# Side-chain swaps in an antibody Fv against a YbbR-like protein

## Sequences and site

Target, a YbbR-like protein from Desulfobacterales: MLQGNLQKFADIRPKRIILRGSPGQTIKAQVEITPRIKYPFKIISAMATQRKYIKFSIADAKKSNSGSYVLTVENLKKEIGRYNDVIYLKTDSKLRPAIPIYVIGNILSIPSNREK

Starting Fv: VH: DVQLQESGPGLVKPSQSLSLTCTVTGYSDNDAYLSNWIRQFPGNELEWMGYIVSAGLISYNPSLKSRISITRDTSKNQFFLQLNPVTTEDTATYYCARLPILEEILAYWGQGTLVTVSA VL: DIKMTQSPSLMSASPGEKVTMTCSASSSVEYVYWYQQKPRSSPKPWIYLTNKLASGVPARFSGSGSGTSYSLTISSMEAEDAATYYCQQWSEGVFTFGAGTKLEIK

A model of the two together, with the target as the first chain:
Amino acid sequence: MLQGNLQKFADIRPKRIILRGSPGQTIKAQVEITPRIKYPFKIISAMATQRKYIKFSIADAKKSNSGSYVLTVENLKKEIGRYNDVIYLKTDSKLRPAIPIYVIGNILSIPSNREK
Amino acid sequence: DVQLQESGPGLVKPSQSLSLTCTVTGYSDNDAYLSNWIRQFPGNELEWMGYIVSAGLISYNPSLKSRISITRDTSKNQFFLQLNPVTTEDTATYYCARLPILEEILAYWGQGTLVTVSA
Amino acid sequence: DIKMTQSPSLMSASPGEKVTMTCSASSSVEYVYWYQQKPRSSPKPWIYLTNKLASGVPARFSGSGSGTSYSLTISSMEAEDAATYYCQQWSEGVFTFGAGTKLEIK
Repeated sequence: MLQGNLQKFADIRPKRIILRGSPGQTIKAQVEITPRIKYPFKIISAMATQRKYIKFSIADAKKSNSGSYVLTVENLKKEIGRYNDVIYLKTDSKLRPAIPIYVIGNILSIPSNREK
Repeated sequence: DVQLQESGPGLVKPSQSLSLTCTVTGYSDNDAYLSNWIRQFPGNELEWMGYIVSAGLISYNPSLKSRISITRDTSKNQFFLQLNPVTTEDTATYYCARLPILEEILAYWGQGTLVTVSA
Repeated sequence: DIKMTQSPSLMSASPGEKVTMTCSASSSVEYVYWYQQKPRSSPKPWIYLTNKLASGVPARFSGSGSGTSYSLTISSMEAEDAATYYCQQWSEGVFTFGAGTKLEIK
């Protein structure tokens, strides 16, 4: 329902951030946000609601002339475990002033078959 | 304009469950917010209890995590607090409050409801 | 958990005096938020994102600070400013309030 409504205003690929890896690895993921031509908007700022296990940045997608943005999210969790967060993109759109981007973290042990 | 109103029993016995409802009325264009429960003890200390994000994610005060549940019914514009079990130390004025994401501050508060926990 | 310590717990000021109260965080926070509360009323949003005034707040109020040290200042005390002021932080999915500073008019 929310994703269907967002599809009218922006193309978001992938639809969520999944941060999967092991402790000690650098774990990053990206989503690209492209406003639909019919509903142009700019992203003004962003904030995460949990603010615990992630850091993030957002930048214009400089290789694109469509007004796209790239949100890059990095895991900060140092131990095995799972977490969720939501990053809200604050926009200048009166129709969609805040866009949620769901984040799932899944920090796992190193597979045992790495022993040789 | 957004208005919040708490409702529920004002008296609860120790070891039982406290259940409160927050009813949200009024017009808002903003669909990105946190719905919060906050209580104020005798002596005026404020304690944040938890929120539910409009996107569905929940966060609880770690000190309450074993006893608290926050849920919602979006069709009725309501969200709920359950605290179980309670002791006399849970006697407080309970507020519901809304944090619009754009402002990042608890902008709208209910009037508060006193809950007394006594035998 | 980040603890918020407000100082002083109680203070008085005469009309026209400059008032400053402080809020210290046990570890670094990005922003602090302030609320005003008068007797028998709910807290009101007062200062957000450390230094931005909420709607309807008089220009004599200001907020400042960074890291672990924050303050609320009234440039010239007025009688209607007598209230309790709470600071609050939001990090790690948790809100934490200070214990409040009660400000009285002399």

The site combined strand residues, including Met47, Val86, Tyr88, Lys90, Pro100 and Tyr102, with loop residues such as Thr49 through Lys52, Arg96 and Pro97. Binder residues are labelled VH or VL and numbered sequentially along each chain; unlabelled residues are the target's. All structures and binding outcomes here were computed, not measured.

## The loops around Thr49

The variant with VH valine 53 to tryptophan and VL serine 91 to tyrosine was predicted to bind far more weakly than the starting Fv, which remained the working design. VH Val53 had rested against Thr49 and Tyr88, while VL Ser91 had no stable contact. The variant could not be placed reliably on the target. Crowding by either large ring was plausible but unconfirmed.

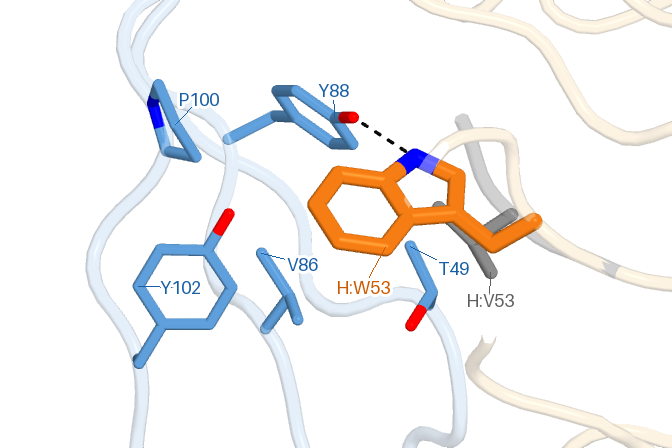
VH valine 53 to tryptophan near Thr49, Val86 and Tyr88, with the old side chain gray, the new one orange and target residues blue. Only one of the repeated predictions is pictured each time, with dashes for its possible hydrogen bonds; the text counts only contacts that most of the models share.

Carrying VH leucine 34 to serine, the binder formed a weaker modelled interaction than the working design. The leucine had only grazed Thr49, and serine made no lasting contact. VH Ala55 gained a backbone hydrogen bond to Tyr102, but VH Glu104 lost its salt bridge to Lys90. Leucine's bulk may have supported the neighbouring loops.

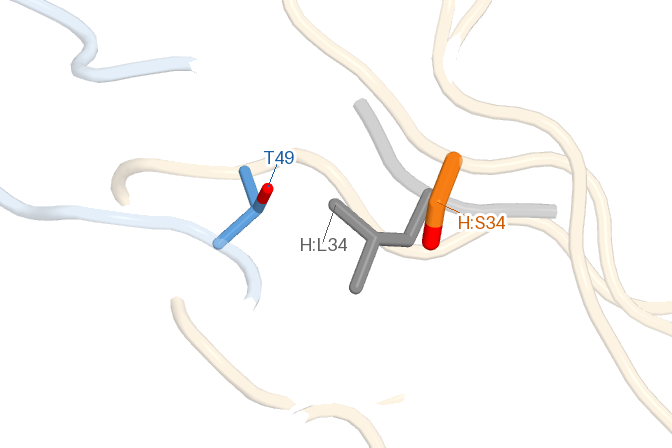
VH leucine 34 to serine beside Thr49.

When VL tryptophan 90 to tyrosine and VL glutamate 92 to aspartate were introduced, predicted binding weakened. Tyrosine kept the packing against Met47 and hydrogen-bonded to the Thr49 backbone, but lost the tryptophan's Thr49 packing and backbone bond to Arg51. Aspartate lost the backbone-to-backbone bond with Gln50, suggesting that the pair loosened the hold on this loop.

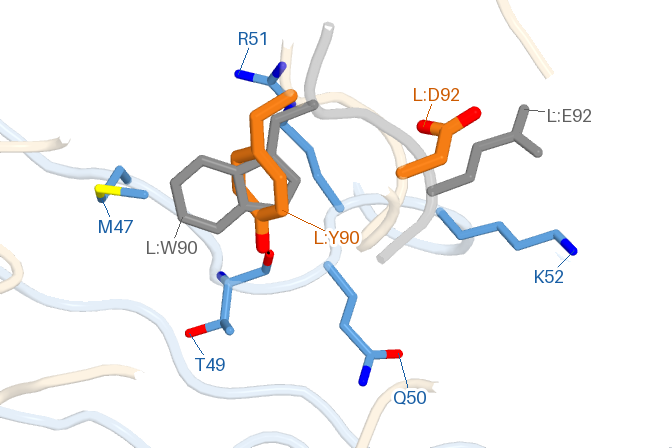
VL tryptophan 90 to tyrosine and VL glutamate 92 to aspartate with Met47 and Thr49 through Lys52.

Against the working design, the variant with VH tyrosine 51 to phenylalanine and VH isoleucine 101 to methionine was predicted to bind less tightly. Lacking a hydroxyl, phenylalanine lost the hydrogen bond to the Thr49 backbone. Methionine still met Met47 and Tyr88 and also reached Thr49, while the VH Glu104 bridge to Lys90 disappeared. Added packing apparently did not repay the polar losses.

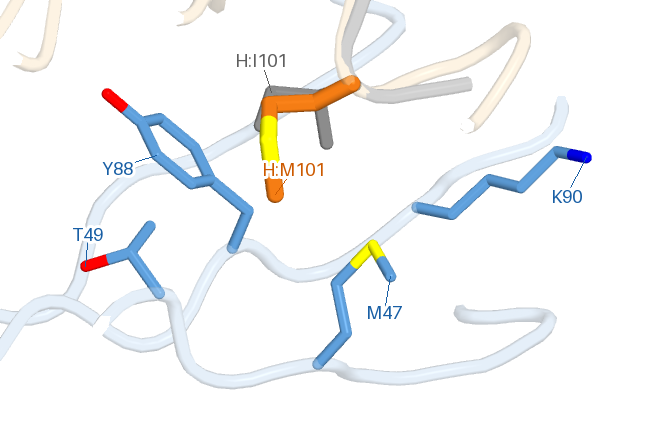
VH isoleucine 101 to methionine among Met47, Thr49, Tyr88 and Lys90.

## CDR-L3, CDR-H3 and CDR-H1

Carrying VL phenylalanine 95 to methionine, the binder formed a stronger predicted interaction and became the working design. Neither side chain contacted the target consistently, although VH Ile58 gained a backbone hydrogen bond to Gln50. The benefit was presumably indirect, with flexible methionine perhaps letting nearby loops settle differently.

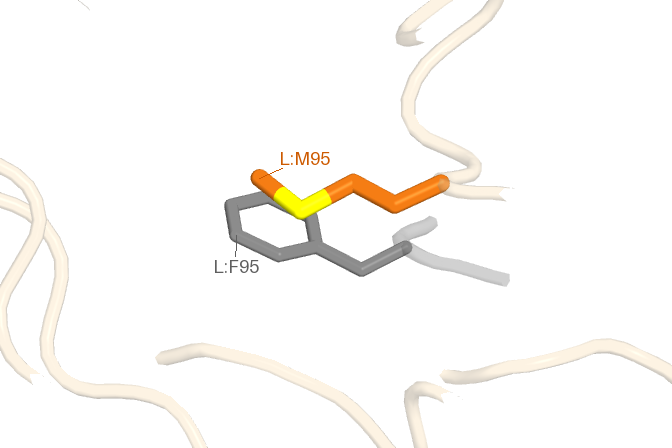
VL phenylalanine 95 to methionine, with no target residue close enough to show.

When VH proline 100 to serine and VH leucine 102 to isoleucine were introduced, computed binding improved, and both swaps were kept. VH position 100 made no stable contact either way. Isoleucine preserved packing against Lys90 and Pro97 and added a backbone hydrogen bond to Lys90, possibly reflecting a reshaped loop. Elsewhere, VH Tyr51 bonded to Gln50 in place of VH Ile58, and Tyr88 exchanged its contacts with VH Ala32 and VH Ser54 for packing with VH Leu34.

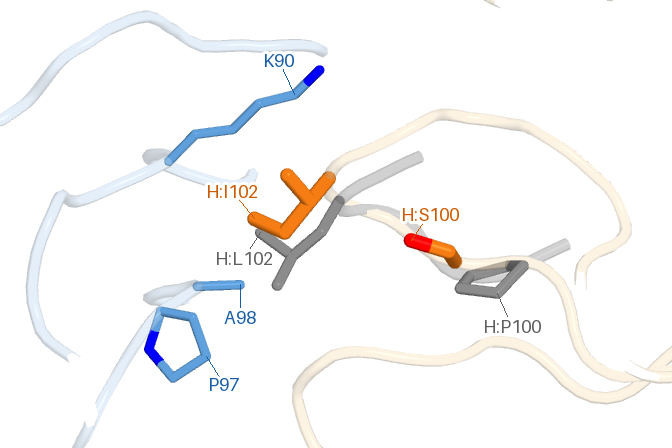
VH leucine 102 to isoleucine and VH proline 100 to serine with Lys90, Pro97 and Ala98.

The variant with VH aspartate 29 to tyrosine and VH leucine 34 to phenylalanine was predicted to bind more weakly than the working design. VH position 29 lost a glancing contact with Pro97, while phenylalanine added Thr49 to the leucine's Tyr88 contact. However, VH Asp31 lost its salt bridge to Arg96 and VH Tyr51 its bond to Gln50, suggesting that the added bulk displaced neighbours.

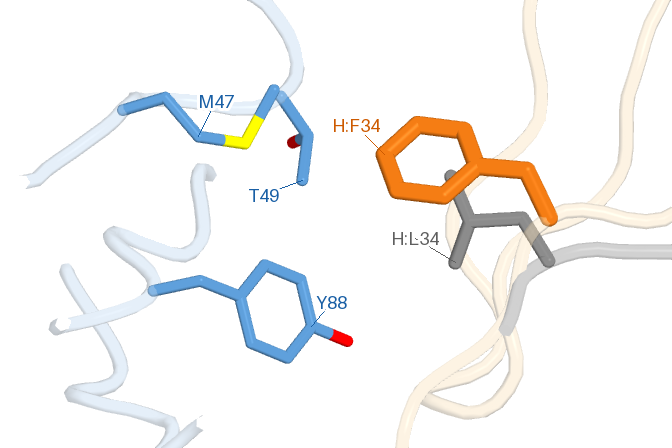
VH leucine 34 to phenylalanine near Met47, Thr49 and Tyr88.

## The Val86 patch and the Lys90 edge

Carrying VH valine 53 to threonine and VH alanine 55 to leucine, the binder formed a stronger modelled interaction, and both swaps entered the working design. Threonine kept the Val86 contact but released Thr49. The alanine had by then no stable contact, whereas leucine lay across Val86, Pro100 and Tyr102, a surface suited to a larger nonpolar side chain. VH Ser54 also hydrogen-bonded to Tyr88 through backbone and side chain. The swaps' separate contributions were unresolved.

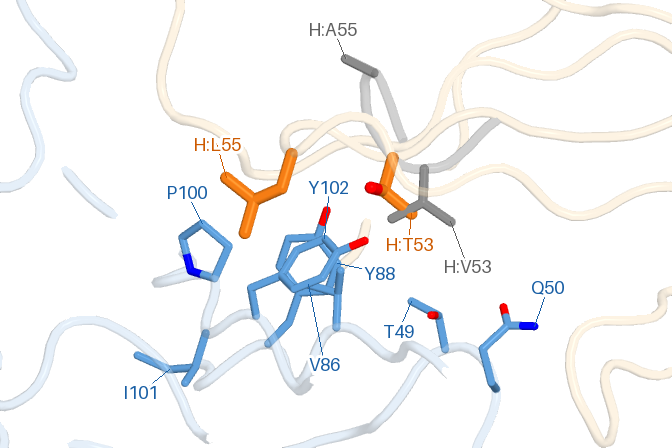
VH valine 53 to threonine and VH alanine 55 to leucine with Thr49, Val86, Tyr88, Pro100 and Tyr102.

When VH leucine 55 to glutamate and VH isoleucine 102 to leucine were introduced, expected binding weakened. Glutamate kept the same partners and added packing and a hydrogen bond with Tyr88, while contacts at VH position 102 were unchanged. The cost may have come from burying a charge on a nonpolar patch, or from the accompanying loss of the VH Asp31 bridge to Arg96.

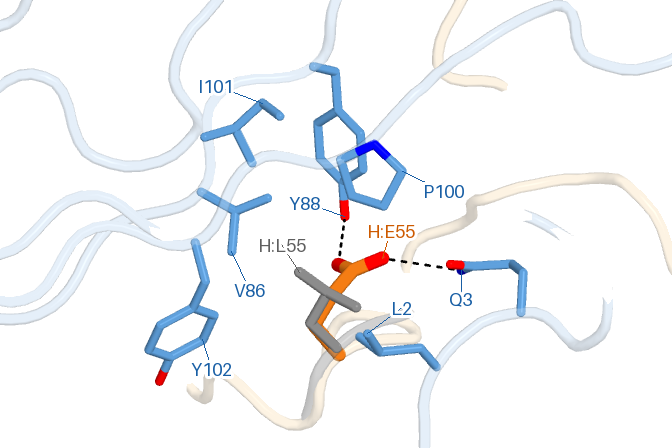
VH leucine 55 to glutamate among Val86, Tyr88, Pro100 and Tyr102.

The variant with VH isoleucine 102 to glutamine and VL tryptophan 90 to threonine was predicted to bind about as well as the working design, and was not adopted. Glutamine gave up packing against Lys90 but added hydrogen bonds to the Thr91 and Pro97 backbones. Threonine lost the tryptophan's hold on Met47 and Thr49. Gains and losses may have cancelled.

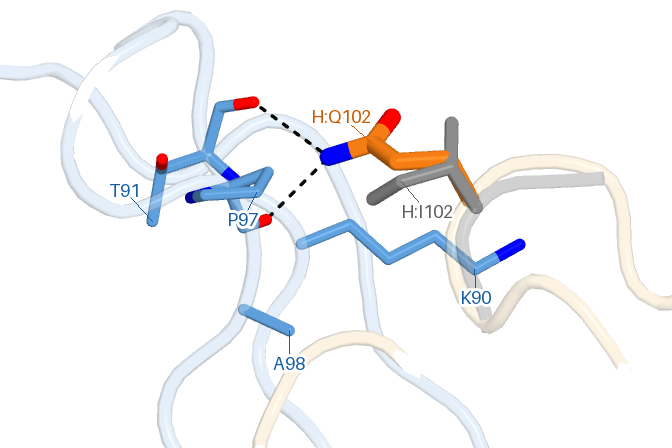
VH isoleucine 102 to glutamine beside Lys90, Thr91 and Pro97.

Carrying VH aspartate 31 to asparagine and VH isoleucine 102 to valine, the binder roughly matched the working design in predicted strength, and neither swap was kept. Neutral asparagine stayed against Pro100 but lost the Arg96 salt bridge. Valine lost packing against Lys90 while retaining the backbone bond to it and the Pro97 contact. Neither lost interaction appeared essential.

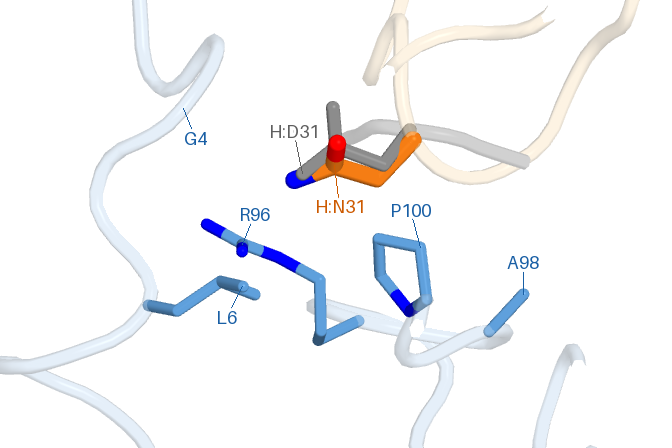
VH aspartate 31 to asparagine near Arg96, Ala98 and Pro100.

## Tyr88 and the Gln50 loop

When VH serine 54 to valine and VL tryptophan 90 to tyrosine were introduced, modelled binding weakened. Valine merely brushed Tyr88, forfeiting the serine's hydrogen bonds. Tyrosine retained the tryptophan's contacts and added Arg51, which made the serine's removal the likelier cause, although neither swap was tested alone.

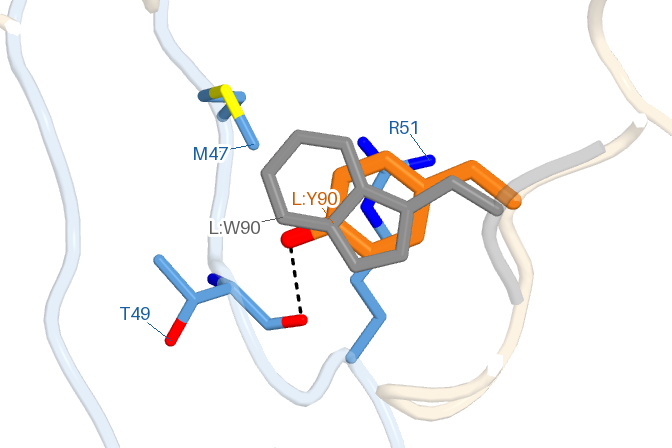
VL tryptophan 90 to tyrosine with Met47, Thr49 and Arg51.

Compared with the working design, the variant with VH serine 59 to leucine and VL glutamate 92 to glutamine had lower predicted affinity. Leucine pressed against Gln50, which serine had scarcely reached, and glutamine lost the glutamate's packing with Lys52. VH Tyr51 and VH Leu57 both lost contacts with Gln50, so the new leucine may have displaced better partners.

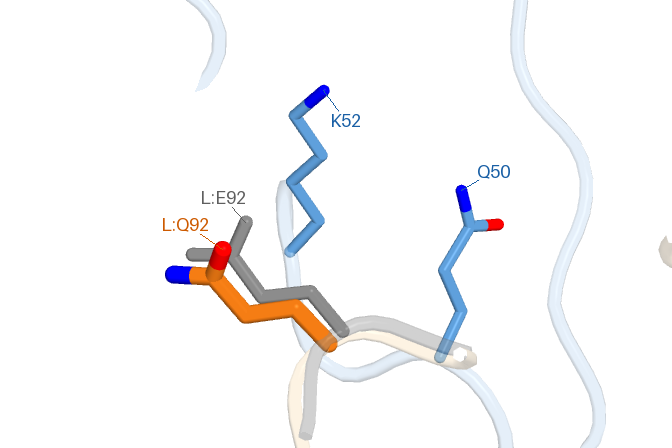
VL glutamate 92 to glutamine beside Gln50 and Lys52.

Carrying VH leucine 34 to tyrosine, the binder formed a far weaker computed interaction than the working design. Tyrosine kept Tyr88, added packing with Met47 and Thr49, and hydrogen-bonded to Thr49. Yet VH Asp31 left Pro100, VH Thr53 left Val86, and VH Ser54 lost its backbone bond to Tyr88. The larger ring may have wedged the binder away from the strands.

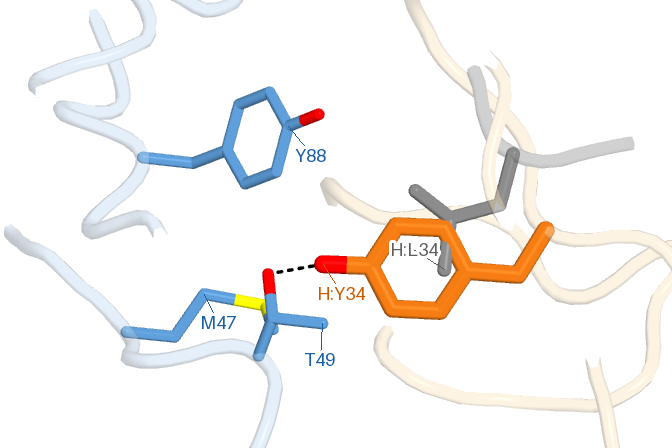
VH leucine 34 to tyrosine among Met47, Thr49 and Tyr88.

When VH threonine 53 to serine and VH serine 54 to phenylalanine were introduced, predicted binding fell sharply. Neither new residue held a stable contact, so their predecessors' Val86 packing and Tyr88 hydrogen bonds were lost. VH Leu34 also separated from Tyr88, consistent with a close-fitting loop being pushed out of place.

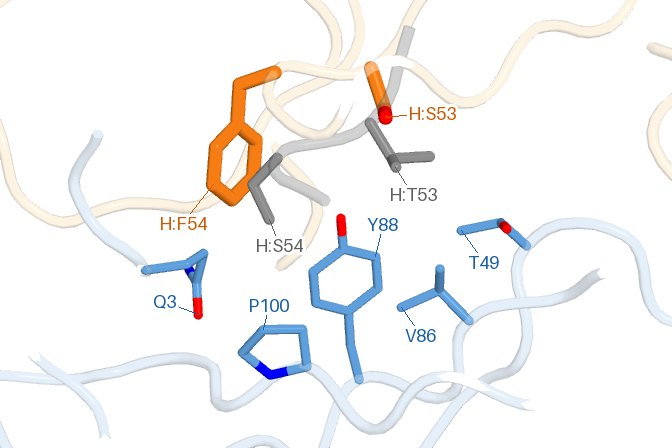
VH serine 54 to phenylalanine and VH threonine 53 to serine with Thr49, Val86, Tyr88 and Pro100.

## The whole interface

The best design carried VH Thr53, VH Leu55, VH Ser100, VH Ile102 and VL Met95. It was predicted to bind far better than the starting Fv, with a confidently modelled interface.

Final Fv: VH: DVQLQESGPGLVKPSQSLSLTCTVTGYSDNDAYLSNWIRQFPGNELEWMGYITSLGLISYNPSLKSRISITRDTSKNQFFLQLNPVTTEDTATYYCARLSIIEEILAYWGQGTLVTVSA VL: DIKMTQSPSLMSASPGEKVTMTCSASSSVEYVYWYQQKPRSSPKPWIYLTNKLASGVPARFSGSGSGTSYSLTISSMEAEDAATYYCQQWSEGVMTFGAGTKLEIK

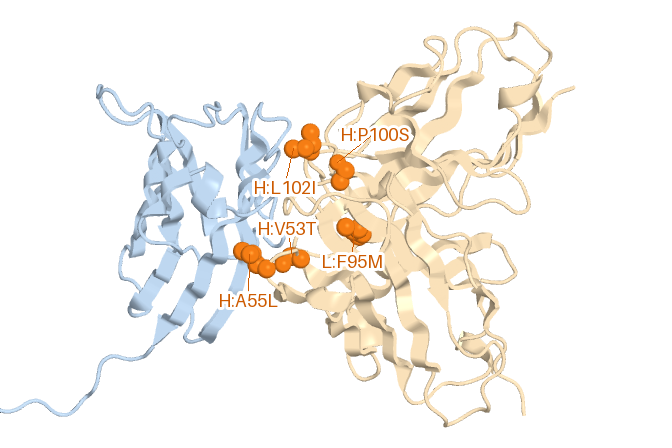
The final complex, with the target pale blue, the binder pale orange and side chains that differ from the start as orange spheres.

The predictions favored nonpolar cover on the strands: VH Leu55 over Val86, Pro100 and Tyr102, VH Leu57 beside Val86, and VH Leu34 and VH Ile101 against Tyr88. Compact VH Thr53 and hydrogen-bonding VH Ser54 fitted alongside. The Thr49 loop suited aromatic hydrogen-bond donors, VH Tyr51 and VL Trp90, while acidic VH Glu104 and VL Glu30 paired with Lys90 and Arg51. VH position 102 appeared to accept several side chains while its backbone bonded to Lys90, and the charge at VH position 31 seemed dispensable.

The predictions disfavored serine or aromatic rings at VH position 34 and, on the evidence of paired swaps, larger nonpolar residues at VH position 54, a negative charge at VH position 55 and loss of the VH Tyr51 hydroxyl. Extra contacts at one residue were a poor guide when its neighbours lost theirs.